# A helical minibinder against a DUF3617 family protein

The target, a DUF3617 family protein from Alphaproteobacteria, posed a mixed chemical problem. Its binding site lay across β-strands, where aromatic and very small residues sat beside lysines and arginines, so a 79-residue helical binder had to accommodate both uneven relief and charge. All structures and binding effects described here were model predictions and should not be taken as experimental findings.

Target sequence: MKRVTGRAGTVALITAAALIAGNLPAAAESPFANLAGTWSGQGKVRLEGGKSEAIRCKAYYTTSDGGSGLGMAIRCASAANKIEMRANLSYANGSVSGSWEERTYNAAGQVTGQASSSKLTLKIQGGGLDGNMSVRLGGASQSVSISTTGSTFQGLDLSLSRG

Starting binder sequence: DEFEELTAEMKEALAGSMSPDDLNQLGFLMDELTEIAKGGESDLDKHLEENLRILSMIMANPRARELFERFMRAVRRLQ

The starting design met the target through helix 2. Every replacement was made in the binder, and each variant was built from and compared with the best design so far.

## Helix 2 and the strand surface

The first variant combined lysine 11 to glutamate with asparagine 24 to tyrosine. The predicted result was much weaker binding, with no reliable placement on the target. Binder Lys11, in helix 1, had only grazed target Tyr60. Binder Asn24, in helix 2, had hydrogen-bonded to target Thr62 and the backbone of Tyr60 and Gly71, a close fit that a bulky ring may have disrupted.

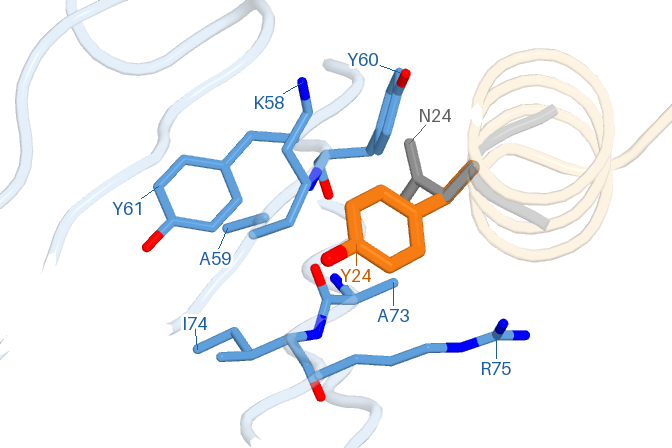
Asparagine 24 to tyrosine, overlaid on the earlier pose near target Tyr60 and Ala73, with the old side chain gray, the new one orange and target residues blue. Throughout, dashed lines are the polar contacts of just the one model drawn; the text goes by what most predictions agree on, which may be fewer bonds.

With asparagine 24 to histidine and glutamate 32 to arginine, the predicted association was far weaker, and no dependable complex emerged. Histidine could not be expected to copy the amide's hydrogen-bond geometry. Binder Glu32, further along helix 2, had formed a salt bridge with target Arg75, which an arginine would tend to repel.

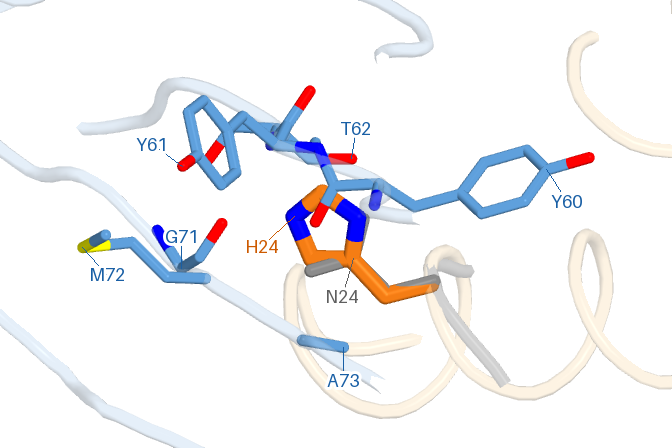
Asparagine 24 to histidine, overlaid on the earlier pose near target Tyr60, Thr62 and Gly71.

Proline 20 to leucine and leucine 23 to lysine made the binder more potent in the prediction. In helix 2, Pro20 had touched target Thr62 and Ser64, while leucine also reached Thr63, Leu70 and Gly71. Binder Lys23 kept its predecessor's contact with Thr62. In helix 3, His47 now met target Arg75, and Glu50 paired with target Arg86, although binder Arg53 brought a like charge near Arg86 and binder Gln25 lost its hydrogen bond to it. Leucine's broader coverage plausibly helped, but it was not tested alone. Both replacements were carried forward.

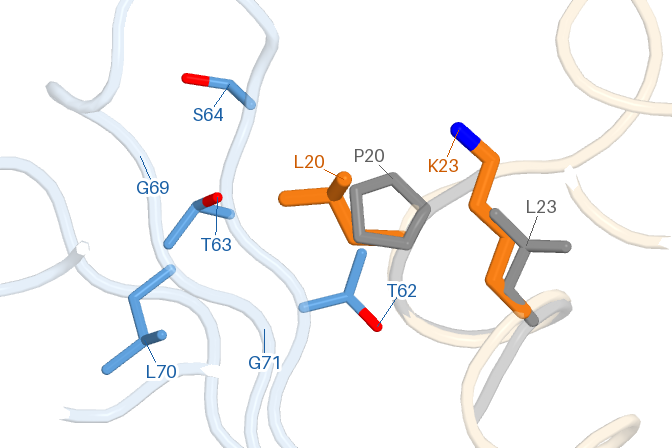
Proline 20 to leucine and leucine 23 to lysine, with target Thr62, Thr63, Leu70 and Gly71.

The effect of lysine 11 to methionine with aspartate 21 to asparagine was a sharp drop in predicted binding, leaving the placement uncertain. Binder Asp21, in helix 2, had formed a salt bridge with target Arg86, which a neutral amide could not retain. Lys11 had hardly met the target, so its contacts offered little explanation.

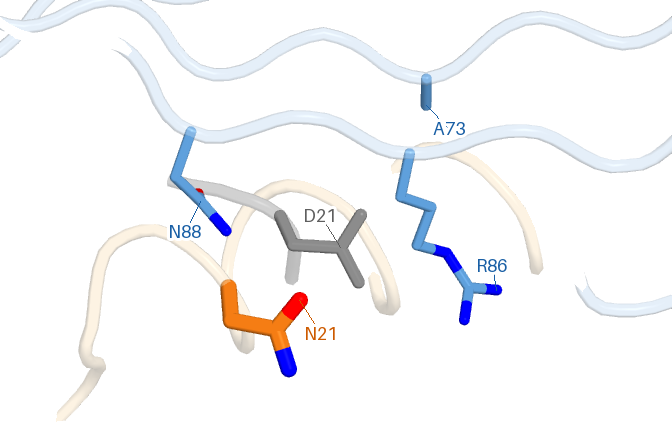
Aspartate 21 to asparagine, with target Ala73 and Arg86.

## The middle of helix 2 and the neighboring helix

Modelled with glycine 27 to serine and histidine 47 to serine, the design appeared a much weaker binder. The backbone of binder Gly27 had hydrogen-bonded to target Tyr60, whereas serine simply pressed against that residue. Binder Ser47 hydrogen-bonded to target Arg75 but lost histidine's packing against Arg75 and Glu84. The pose shifted, and binder Phe28 left target Lys58 and Ala73, suggesting that even a small side chain at 27 could displace the helix.

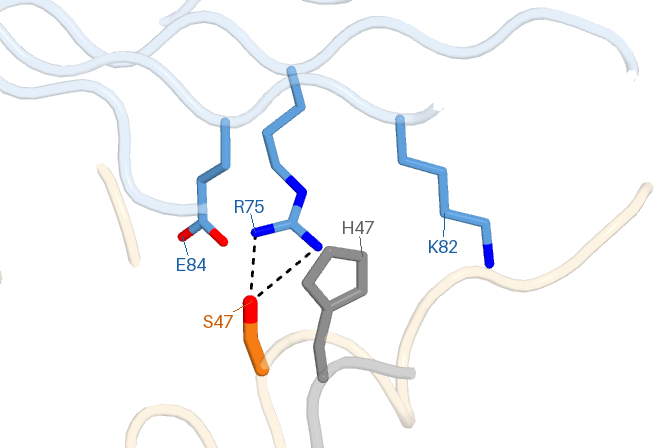
Histidine 47 to serine, with target Arg75, Lys82 and Glu84.

Asparagine 24 to glutamine and glutamate 50 to aspartate severely compromised predicted affinity, and no trustworthy pose was found. Both replacements kept the functional group but altered its reach. A longer amide may have overshot the target backbone around Thr62, and a shorter acid may have fallen short of target Arg86.

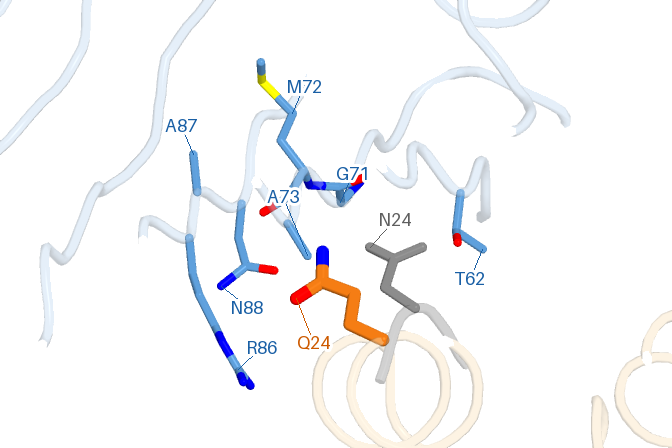
Asparagine 24 to glutamine, with target Thr62, Gly71 and Ala73.

For aspartate 31 to leucine with glutamate 50 to aspartate, the prediction was greatly reduced binding and an unresolved complex. Binder Asp31, in helix 2, had formed a salt bridge with target Lys58. Leucine offered that lysine no countercharge, while the shorter acid at 50 again put the Arg86 pairing at risk.

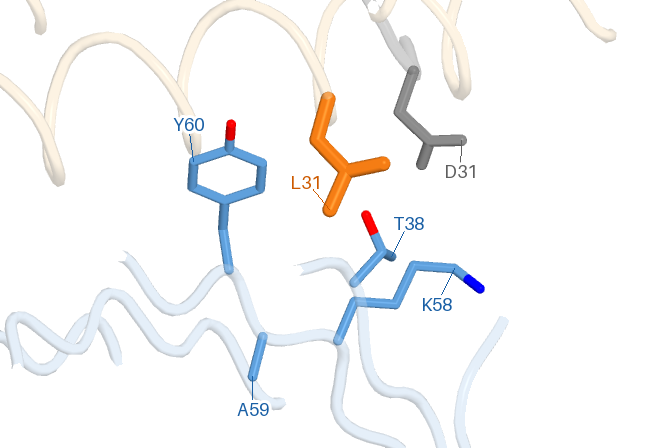
Aspartate 31 to leucine, with target Lys58 and Tyr60.

In the variant carrying glycine 27 to tyrosine and histidine 47 to glutamate, the computed interaction was far weaker, without a settled pose. A large ring probably could not fit where the binder's backbone had approached target Tyr60. Glutamate at 47 might have suited target Arg75, but would also have faced the like charge of Glu84.

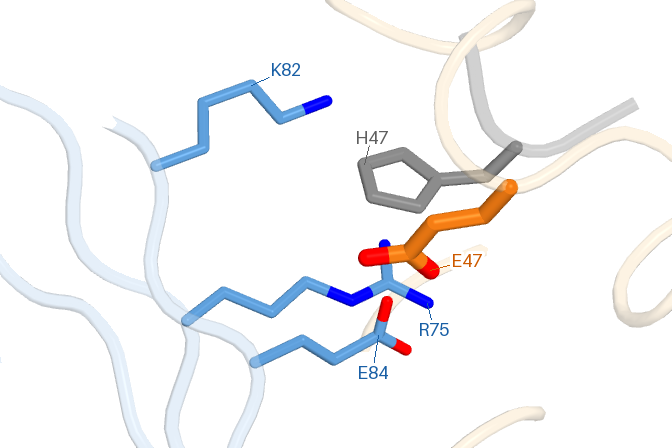
Histidine 47 to glutamate, overlaid on the earlier pose near target Arg75 and Glu84.

Glycine 27 to serine and glutamate 35 to arginine rendered the binder much less potent in the model, which could not place it reliably. Binder Glu35, in helix 2, had made no persistent contact. Crowding of target Tyr60 by serine was again plausible, as was a penalty for adding positive charge beside a basic surface.

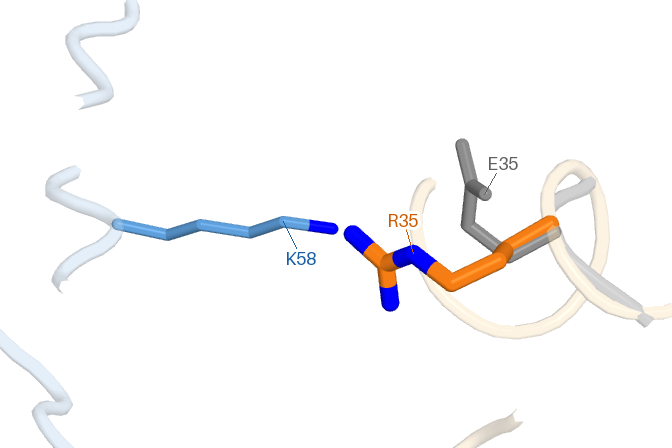
Glutamate 35 to arginine, overlaid on the earlier pose near target Lys58.

## The flanks of the helix 2 contact

What aspartate 21 to tyrosine and glutamate 32 to glutamine did to predicted binding was to reduce it steeply, leaving no credible arrangement. The two acids had paired with target Arg86 and Arg75, respectively. Both salt bridges were removed at once, and tyrosine added considerable bulk.

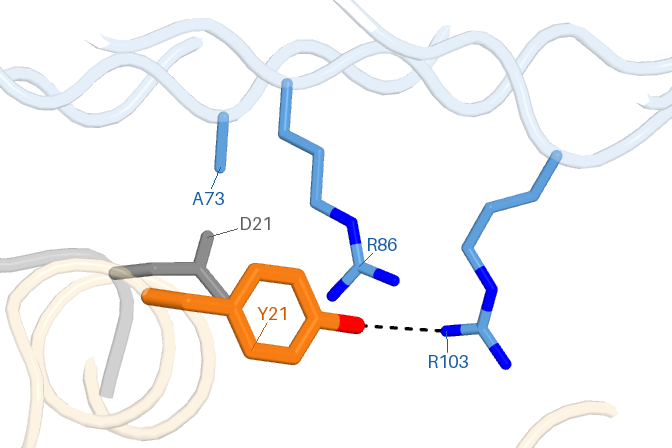
Aspartate 21 to tyrosine, with target Ala73, Arg86 and Arg103.

The variant with leucine 20 to aspartate and asparagine 24 to methionine seemed a far weaker binder when modelled, and its position was uncertain. Aspartate put a charge where leucine had covered target Leu70 and Gly71. Methionine lacked the amide that had hydrogen-bonded to the target's backbone.

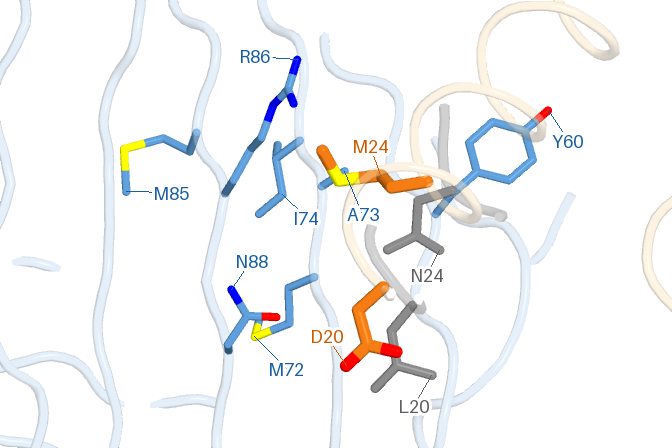
Leucine 20 to aspartate and asparagine 24 to methionine, overlaid on the earlier pose near target Tyr60, Met72 and Ala73.

Leucine 20 to phenylalanine and glutamate 32 to arginine cut predicted affinity heavily, and no convincing complex formed. Phenylalanine remained hydrophobic but may have been too large for the patch between target Thr62 and Leu70. The charge reversal opposite target Arg75 could equally have been responsible.

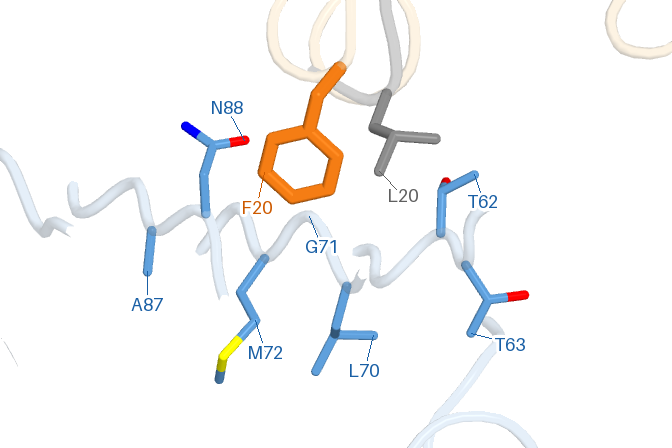
Leucine 20 to phenylalanine, overlaid on the earlier pose near target Thr62, Leu70 and Gly71.

## The charged residues around the site

Histidine 47 to isoleucine with glutamate 50 to glutamine was predicted to reduce binding. Binder Ile47 made no lasting contact where histidine had lain against target Arg75 and Glu84. Binder Gln50 lost the salt bridge to target Arg86 and only brushed Lys82. Binder Arg53 no longer sat near Arg86, but that relief apparently did not offset the lost helix 3 contacts.

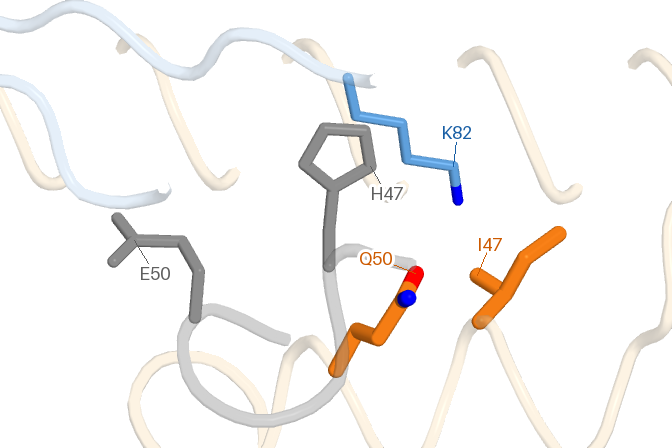
Histidine 47 to isoleucine and glutamate 50 to glutamine near target Lys82, with the old binder overlaid on the new pose.

With phenylalanine 28 to tyrosine and aspartate 31 to alanine, the modelled association was much weaker and lacked a dependable pose. Binder Phe28, in helix 2, had rested against target Lys58, Tyr60, Ala73 and Arg75, where an added hydroxyl may have fitted poorly. Alanine also removed the salt bridge to Lys58.

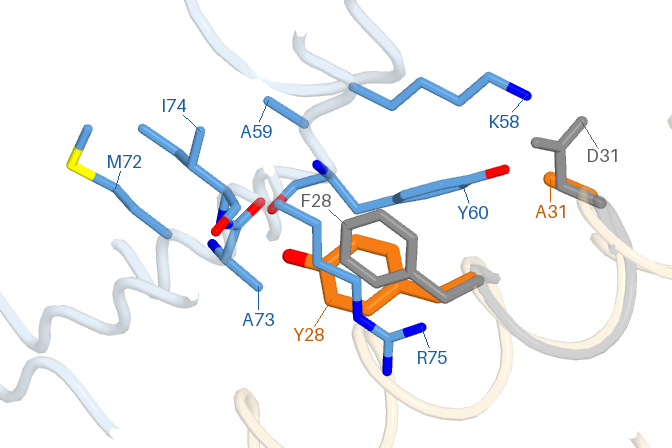
Phenylalanine 28 to tyrosine and aspartate 31 to alanine, overlaid on the earlier pose near target Lys58, Tyr60 and Arg75.

Aspartate 21 to asparagine and serine 42 to threonine made the binder far more potent in the prediction. Binder Asn21 stayed against target Arg86, exchanging the salt bridge for a hydrogen bond. Binder Gln25 regained its own hydrogen bond to Arg86, binder Arg53 was no longer close to that arginine, and binder Leu20 extended to target Gly69. Position 42, in a loop, had no steady contact before or after.

The same asparagine had fared badly alongside methionine 11, so the accompanying replacement mattered, and a charge at 21 was evidently not essential. The contacts did not reveal what threonine contributed. Both replacements were carried forward.

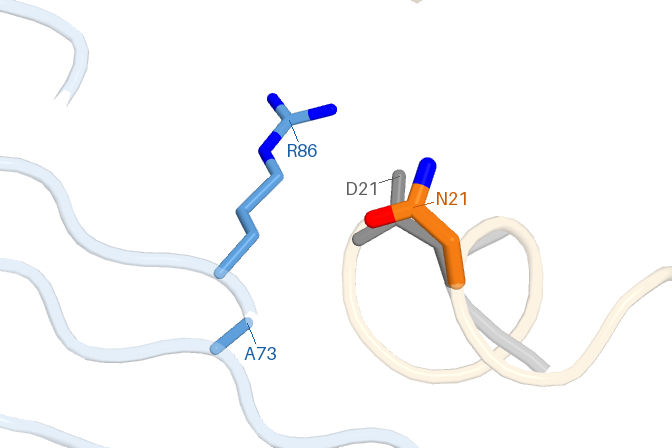
Aspartate 21 to asparagine, with target Ala73 and Arg86.

The effect of aspartate 43 to glutamate with glutamate 50 to lysine was a large fall in predicted binding, with the placement left in doubt. Binder Asp43, in the loop, had formed a salt bridge with target Lys82, which a longer acid may have disturbed. Lysine at 50 would have turned the attraction to target Arg86 into repulsion.

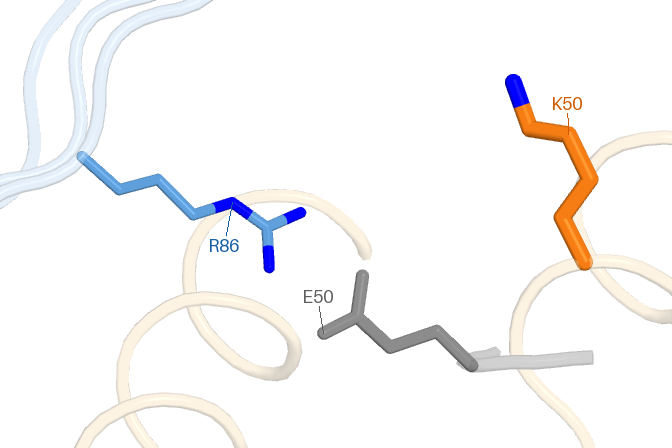
Glutamate 50 to lysine, overlaid on the earlier pose near target Arg86.

In the modelled complex, glycine 27 to serine with histidine 47 to aspartate appeared to give a much weaker binder. Serine again traded the backbone hydrogen bond to target Tyr60 for simple contact. Binder His47 had by now hydrogen-bonded to both target Arg75 and Glu84, whereas aspartate formed a salt bridge with the former but sat near the like charge of the latter. Binder Gln25 also stopped lying against target Arg86.

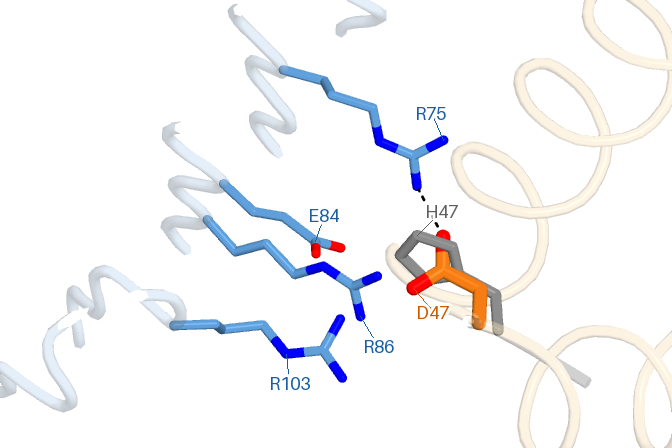
Histidine 47 to aspartate, with target Arg75 and Glu84.

Aspartate 31 to leucine and aspartate 43 to alanine greatly lowered predicted affinity, and no reliable pose remained. The replacements removed salt bridges to target Lys58 and Lys82, along with the hydrogen bond from binder Asp31 to target Tyr60. Nonpolar side chains probably could not compensate.

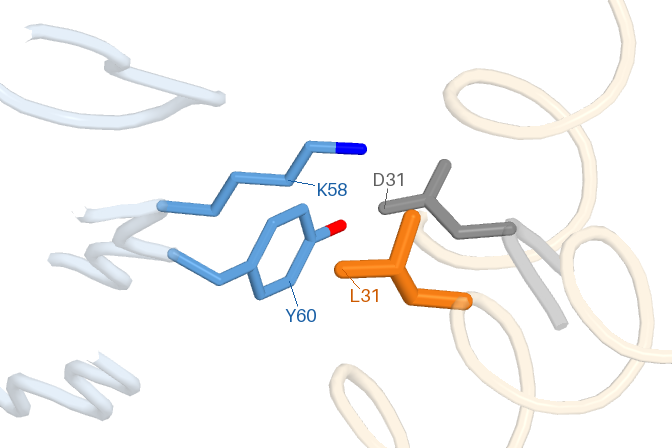
Aspartate 31 to leucine, with target Lys58 and Tyr60.

## What the target wanted from a binder

The best design overall carried proline 20 to leucine, aspartate 21 to asparagine, leucine 23 to lysine and serine 42 to threonine. It was predicted to bind far better than the starting design, with a confidently modelled interface.

Final binder sequence: DEFEELTAEMKEALAGSMSLNDKNQLGFLMDELTEIAKGGETDLDKHLEENLRILSMIMANPRARELFERFMRAVRRLQ

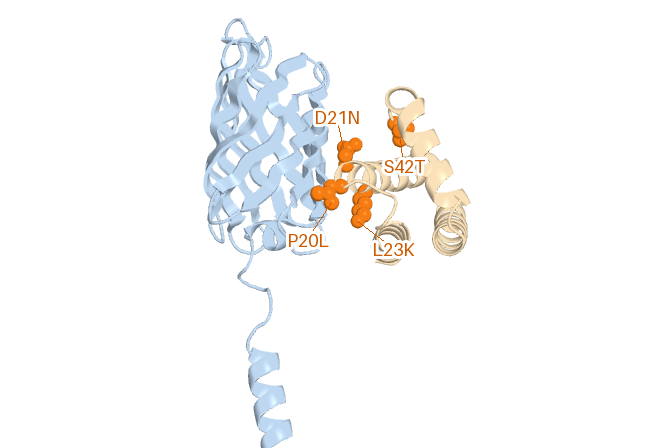
The final complex, with the target pale blue, the binder pale orange and side chains that differ from the start as orange spheres.

Because replacements came in pairs, preferences at single positions remained inferences. In helix 2, the predictions favored a medium-sized aliphatic residue at 20 over target Thr62 and Leu70, asparagine at 24 against the strand backbone, glycine at 27 beside target Tyr60, and phenylalanine at 28 across target Tyr60 and Ala73. Neutral amides at 21 and 25 served as hydrogen-bond partners for target Arg86.

Around this center, the predictions favored acids at binder positions 31, 32, 43 and 50, facing target Lys58, Arg75, Lys82 and Arg86, respectively, and histidine at 47 spanning target Arg75 and Glu84. They argued against enlarging position 24, adding any side chain at 27, neutralizing those acids, or placing positive charge opposite the target's arginines.